# A nanobody against a hemerythrin-like domain

The target is a hemerythrin-like domain-containing protein from Pseudomonadota: MTVISDFMQQDHVDIDAIAERATAAAAAGDATTMVREGAEFLKRLQRHIDQEEQLLFPAFEERTGMREGGPSVQMKMEHDDMRPILEQMHAAVAAKDAAGYQKASKALFDILVPHNQKEEQMMYPMLDDTMGADAGALLADVKALGA

The starting binder is a nanobody (VHH): EVQLVESGGGVVQPGGSLRLSCAASGFTSGPYWNYWYRQAAGIERELIASIFPSGSTYYVKSVKGRFTISRDNSENTMYLQMNSLRAEDTGLYYCAKMEVSGGGPYFSFGDDFFYWGQGTLVTVSS

A model of the two together, with the target as the first chain:
Amino acid sequence: MTVISDFMQQDHVDIDAIAERATAAAAAGDATTMVREGAEFLKRLQRHIDQEEQLLFPAFEERTGMREGGPSVQMKMEHDDMRPILEQMHAAVAAKDAAGYQKASKALFDILVPHNQKEEQMMYPMLDDTMGADAGALLADVKALGA
Amino acid sequence: EVQLVESGGGVVQPGGSLRLSCAASGFTSGPYWNYWYRQAAGIERELIASIFPSGSTYYVKSVKGRFTISRDNSENTMYLQMNSLRAEDTGLYYCAKMEVSGGGPYFSFGDDFFYWGQGTLVTVSS
Repeated sequence: MTVISDFMQQDHVDIDAIAERATAAAAAGDATTMVREGAEFLKRLQRHIDQEEQLLFPAFEERTGMREGGPSVQMKMEHDDMRPILEQMHAAVAAKDAAGYQKASKALFDILVPHNQKEEQMMYPMLDDTMGADAGALLADVKALGA
Repeated sequence: EVQLVESGGGVVQPGGSLRLSCAASGFTSGPYWNYWYRQAAGIERELIASIFPSGSTYYVKSVKGRFTISRDNSENTMYLQMNSLRAEDTGLYYCAKMEVSGGGPYFSFGDDFFYWGQGTLVTVSS
């Protein structure tokens, strides 16, 4: 059963495509496209993190008892590490600062690439396994968040 | 004393097959996440396959469709069937276990939270 993994991995793919367009626009000096795509990237990433932290990770922690350590705690710590960088990206979008956006985006993806790999290879399959028959119902709630 | 022992490694031609075994002993009852990793010379260990308490499996892209992870529920033995082997599959293959319920050290995705075997060498050469 891979319903959580399939959805969340596809969301990573979709978010990465937006990020690529924003970064390419910044490199080309196309501030209008960078602002539009950068804002969309930040919005989609925040929704993705909210889905994890408000629904997926609490469900995992309840089923396993791993609340003070473990994979979900590590993922939340990595989200916290990203937050100052995300603030820099928001500021760069607001100021139409292509150079600042590129710098912050590189710093973000240095964390986000290995982070997403851990989620896809371990966290999401663990969620599918621990939720079992309840995975579909949880995924329905995940999809409804911020819809 | 917990122990994992891999076996079944060897030398094989490209396109060949091998079946690895991982014998576990001394583990308490309780669900464990089970993994196969490999390590080529000079490279970090990489995850290749997982089998979960439910029986669900996961494979990284480079081995999906060629490798099959399985287990024997009654004997604490895990297997990796490797088909259509390629030169880039050469390396030291490890089995690993991590406890599902958080009675042990806290998780960091690092080696310190897994029980590891000693490894079995697979050489795919023309």

The site is mostly helical, with a loop that includes target Gly69 and Gly70. From the binder's CDR1, Trp33 rests against target Phe60 and Met126, and Tyr35 against Met122. CDR2 covers the target from Gln121 to Asp129, while CDR3 aromatics reach the glycine loop and a largely nonpolar patch around target Pro71, Met75 and Met122.

Numbering is sequential along each chain and follows no antibody scheme. All structures and effects on binding are computed predictions, not measurements. Each step edits the current lead, the best design so far, and is compared with it.

## CDR2 and the methionine patch

Step 1, p.Ser54Gly/p.Tyr58Ile, comes out behind the starting design in the prediction. Binder Ser54 originally hydrogen-bonds to target Asp129 through both side chain and backbone, and Tyr58 lies against target Gln121. The edits remove a hydroxyl and an aromatic ring, but the variant cannot be placed reliably, so neither loss can be singled out.

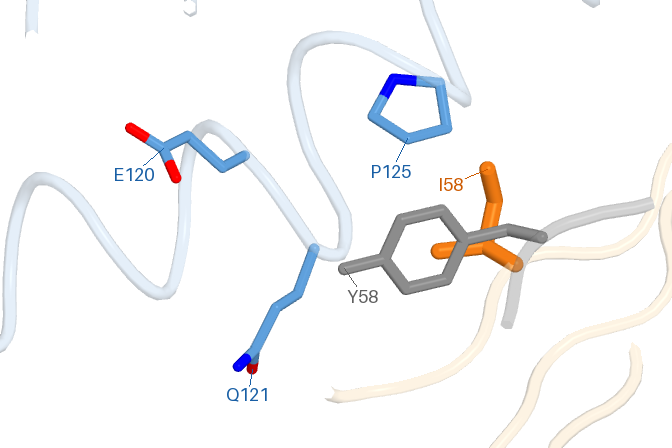
Binder p.Tyr58Ile near target Glu120, Gln121 and Pro125, with the old side chain gray, the new one orange and target residues blue. Only one of the repeated predictions is pictured each time, with dashes for its possible hydrogen bonds; the text counts only contacts that most of the models share.

With p.Tyr58Gln/p.Phe109Glu in step 2, the modelled interaction gets weaker. Binder Phe109 sits among target Pro71, Met75, Lys118 and Met122. The new contacts are uncertain, though burying a carboxylate in this greasy patch would plausibly be costly, and the ring at binder position 58 is gone too.

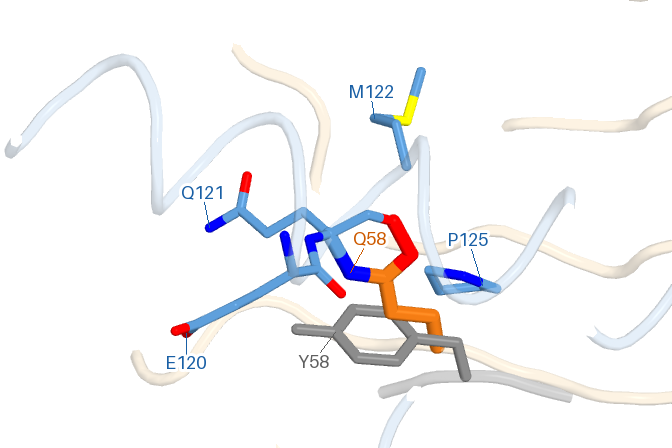
Binder p.Tyr58Gln beside target Glu120, Gln121, Met122 and Pro125.

Step 3 makes p.Gly102Phe/p.Phe109Ile and falls behind in the prediction. Binder Gly102 only grazes target Thr64 and Met66, and no dependable pose shows where a ring there would go. Isoleucine keeps position 109 hydrophobic but may cover the patch less well. The starting design remains the current lead.

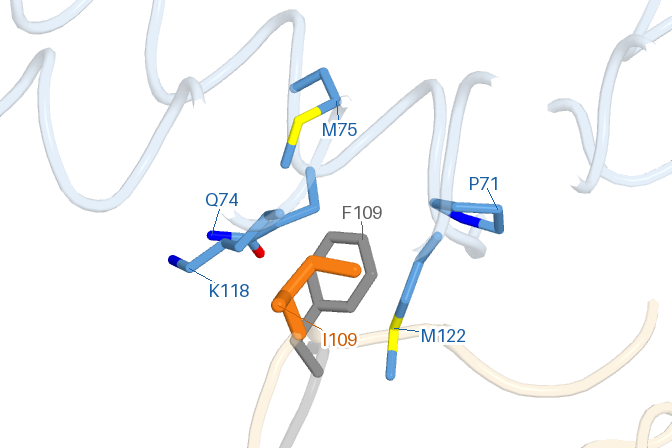
Binder p.Phe109Ile among target Pro71, Gln74, Met75, Lys118 and Met122.

In step 4, p.Ser101Gly/p.Phe109Trp makes the modelled interaction much stronger. Binder Trp109 keeps the phenylalanine's partners and adds target Gln74 and Met123. Position 101 stays peripheral, brushing target Thr64 as serine and also Met66 as glycine. The broader indole is the likelier cause, although glycine may help the loop settle. Both edits are carried forward.

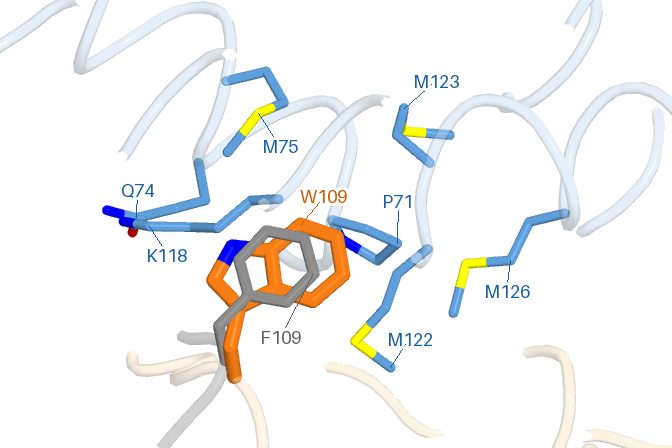
Binder p.Phe109Trp among target Pro71, Gln74, Met75, Lys118, Met122 and Met123.

## CDR2 and the glycine loop

Step 5, p.Tyr58Lys/p.Gly104Tyr, comes out ahead in the prediction. Binder Lys58 retains the tyrosine's contact with target Pro125 but gives up Gln121, and binder Ser54 loses its backbone hydrogen bond to Asp129. Where Gly104 skims target Glu68 to Gly70, Tyr104 settles on Gly69. Glycine leaves its backbone open to a flat ring, which may explain the gain, but the edits are not tested separately here. Both join the current lead.

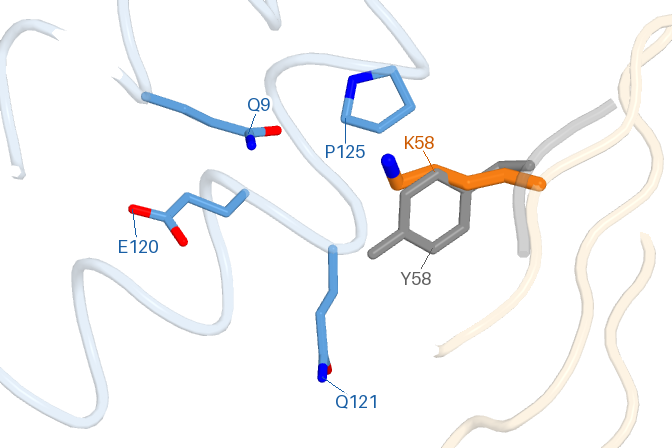
Binder p.Tyr58Lys with target Gln9, Glu120, Gln121 and Pro125.

After p.Phe52His/p.Pro53Leu in step 6, the modelled interaction is much weaker. Binder Phe52 spans target Pro125, Met126 and Asp129, whereas Pro53 hardly reaches Asp129. The variant has no trustworthy placement. A smaller, more polar ring may suit this surface poorly, and losing proline may loosen CDR2.

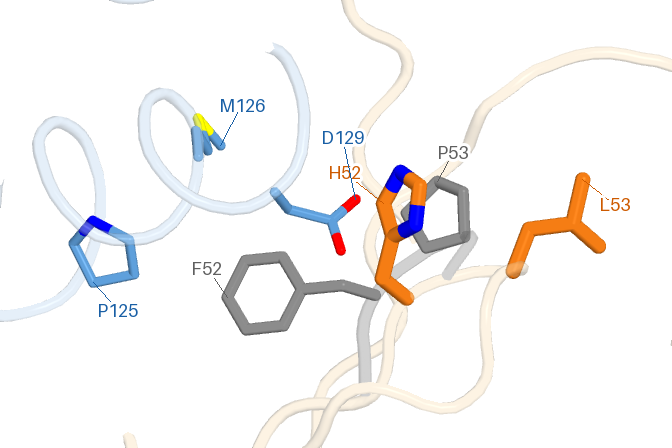
Binder p.Phe52His/p.Pro53Leu, laid onto the earlier design's pose, by target Pro125, Met126 and Asp129.

Step 7, p.Phe113Trp, finishes about level in the prediction and is not kept. Binder Phe113 meets target Gly70 and Gln74, and tryptophan adds Pro71. Extra contact alone is evidently no guarantee of a gain.

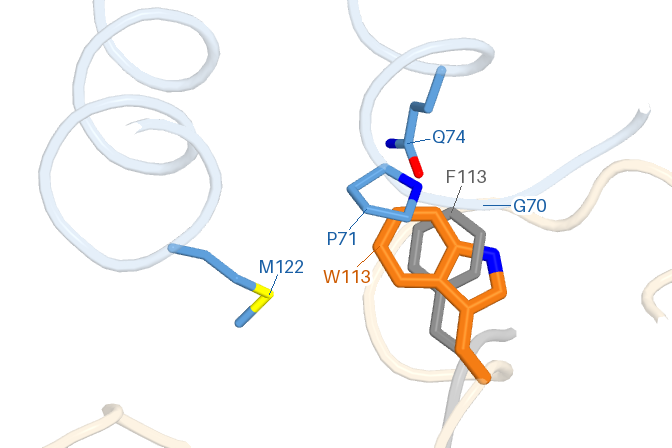
Binder p.Phe113Trp beside target Gly70, Pro71, Gln74 and Met122.

The pair p.Trp33Pro/p.Phe107Tyr leaves step 8 far behind in the prediction. In the current lead, binder Trp33 bridges target Phe60, Thr64, Met66 and Met126; proline reaches only Met126. Position 107 leaves target Gly70 and Pro71 for a glancing contact with Lys118. As the pose shifts, binder Val100 and Tyr104 lose their packing, though Tyr32 finds target Met66 and Ser54 regains its backbone bond. Losing the indole probably removes an anchor, but the other edit may contribute.

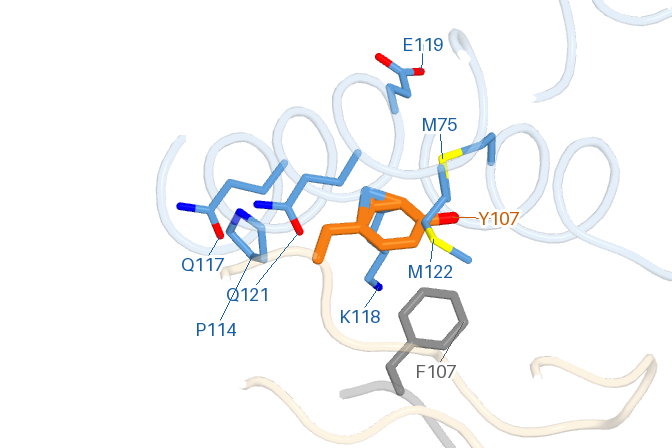
Binder p.Phe107Tyr near target Gln117, Lys118 and Met122, with the old binder laid onto the new pose.

Step 9 introduces p.Phe52Gly/p.Phe107Glu, and the modelled interaction weakens sharply. The binder loses one ring from target Pro125, Met126 and Asp129, and another from Gly70 and Pro71. No reliable pose emerges. Taken with step 6, this suggests that binder Phe52 matters, although it is never edited alone.

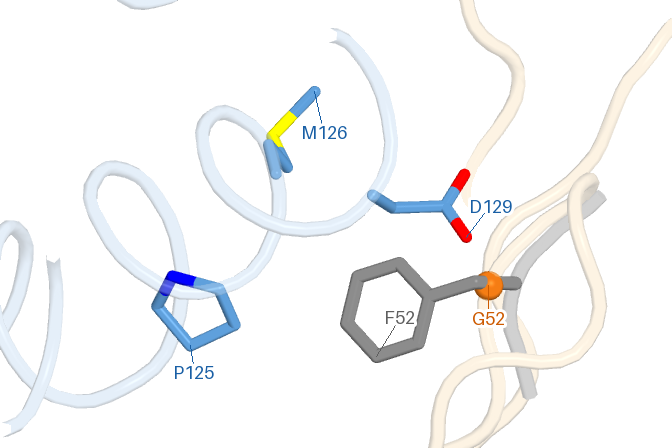
Binder p.Phe52Gly facing target Pro125, Met126 and Asp129.

## Asp129 and the CDR3 surface

On its own, p.Ser54Tyr puts step 10 far behind in the prediction. The binder's serine hydrogen-bonds to target Asp129; tyrosine instead leans on that residue and makes a backbone bond, while binder Trp33 loses target Thr64. A small hydroxyl seems to suit the carboxylate, and added bulk may disturb neighboring packing.

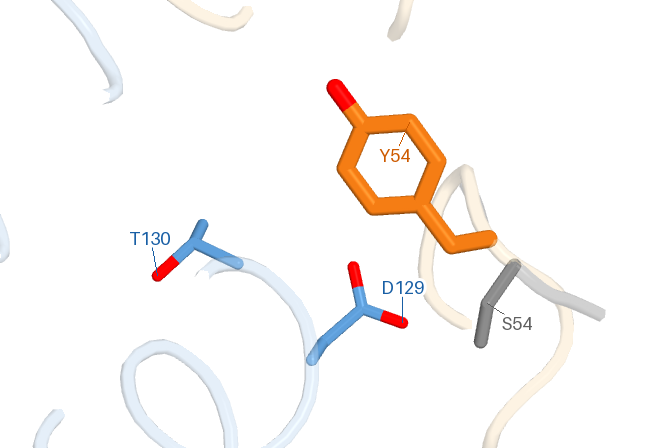
Binder p.Ser54Tyr next to target Asp129 and Thr130.

Step 11, p.Tyr104Gly/p.Trp109Phe, restores two starting residues and weakens the modelled interaction. Binder Gly104 merely brushes target Gly69 and Gly70, and Phe109 holds no consistent contact with the patch that tryptophan covers. This supports the larger rings as a pair without dividing the credit between them.

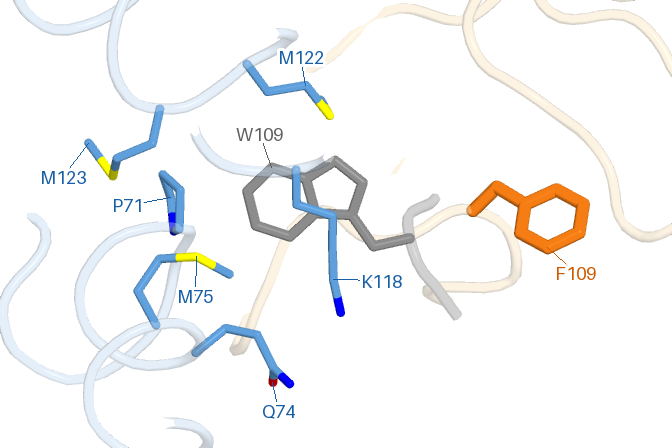
Binder p.Trp109Phe among target Pro71, Gln74, Met75, Lys118 and Met122.

With p.Phe107Asp in step 12, the modelled interaction gets stronger. Binder position 107 trades target Gly70 and Pro71 for Met77, and binder Phe113 picks up Pro71. Aspartate is no obvious partner for methionine, so its own contact explains little; removing the ring may let CDR3 sit better. The edit enters the current lead.

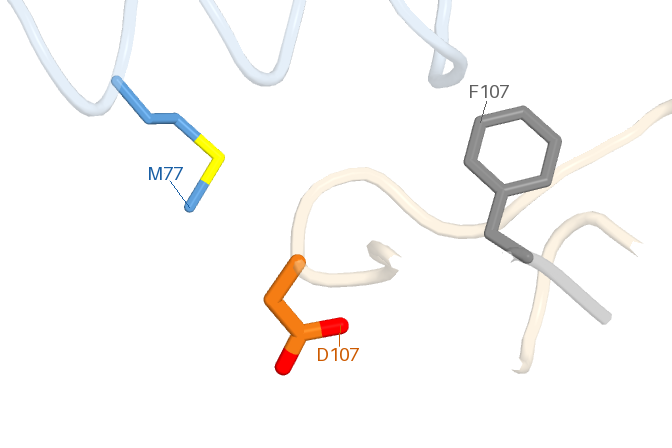
Binder p.Phe107Asp by target Met77, with the old binder laid onto the new pose.

Step 13, p.Ser54Asn/p.Gly102Leu, comes out far behind in the prediction. Binder Asn54 holds target Asp129 by a backbone bond in place of serine's side-chain bond, and Leu102 remains marginal near target Thr64 and Met66. Binder Trp33 gains target Asp129 and Thr130, and Pro53 also meets Asp129. However, Trp33 and Val100 lose target Thr64, and binder Met98 loses Pro71. As in step 10, a larger residue at 54 may draw the binder off Thr64, though leucine could share the blame.

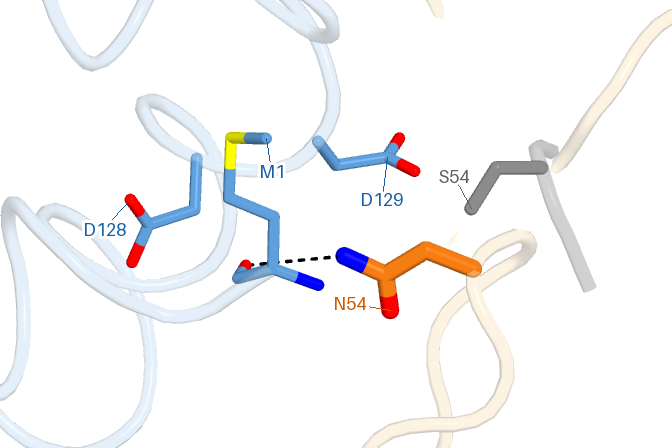
Binder p.Ser54Asn with target Met1, Asp128 and Asp129.

## The helix from Pro71 to Met77

In step 14, p.Ser108Pro gives a weaker modelled interaction. Binder Ser108 scarcely meets target Gln74, whereas proline presses against Gly70, Pro71 and Gln74. Binder Phe113 meanwhile loses Pro71, so proline may compete for that surface or stiffen the loop unfavorably.

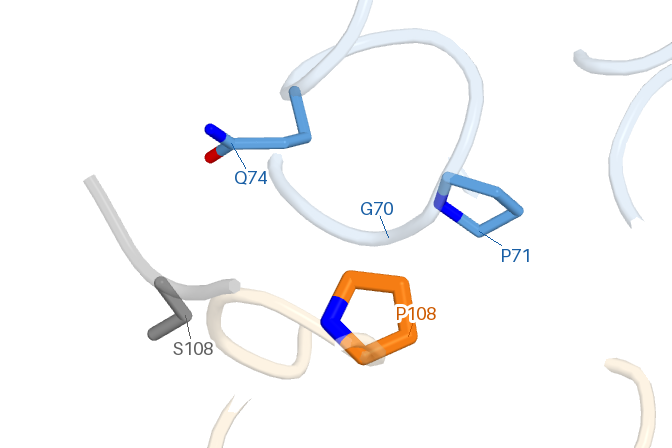
Binder p.Ser108Pro by target Gly70, Pro71 and Gln74, with the old binder laid onto the new pose.

Step 15 combines p.Tyr35Phe/p.Tyr106Trp and lands behind in the prediction. Binder position 35 still rests on target Met122, but position 106 loses target Val73 and keeps only Met77. A poorer fit of the indole is plausible, though the missing hydroxyl at 35 may also count.

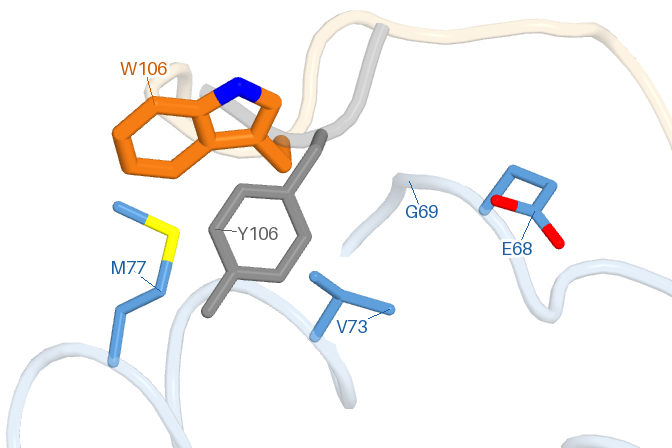
Binder p.Tyr106Trp near target Glu68, Gly69, Val73 and Met77.

## The whole interface

The best design is that of step 12, carrying p.Tyr58Lys/p.Ser101Gly/p.Gly104Tyr/p.Phe107Asp/p.Phe109Trp. It comes out far ahead of the start in the prediction, and its interface is modelled with moderate confidence.

Its sequence is: EVQLVESGGGVVQPGGSLRLSCAASGFTSGPYWNYWYRQAAGIERELIASIFPSGSTKYVKSVKGRFTISRDNSENTMYLQMNSLRAEDTGLYYCAKMEVGGGYPYDSWGDDFFYWGQGTLVTVSS

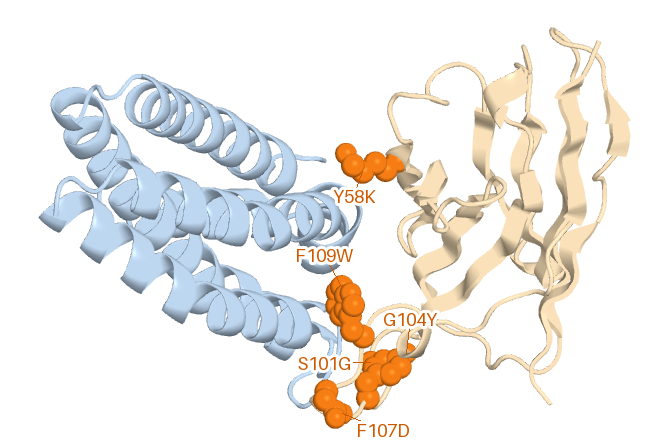
The final complex, with the target pale blue, the binder pale orange and side chains that differ from the start as orange spheres.

The predictions favor a binder that lays aromatic rings over this target's methionines and prolines: Trp109 on target Pro71 and Met75, Trp33 across Phe60, Thr64, Met66 and Met126, and Phe52 on Pro125 and Met126. Binder Tyr104, now against target Met66, and Tyr106, against Val73 and Met77, extend that cover. Support for these rings comes from paired edits, as does that for Lys58 and Gly101.

Single edits give firmer guidance. At binder position 54, the predictions prefer a small serine bonded to target Asp129 over tyrosine, and at 107 they prefer aspartate to phenylalanine. Position 113 accepts either phenylalanine or tryptophan. They disfavor proline at 108, designs that shrink the rings at 33, 52 or 109, and new contacts that cost the binder its packing on target Thr64.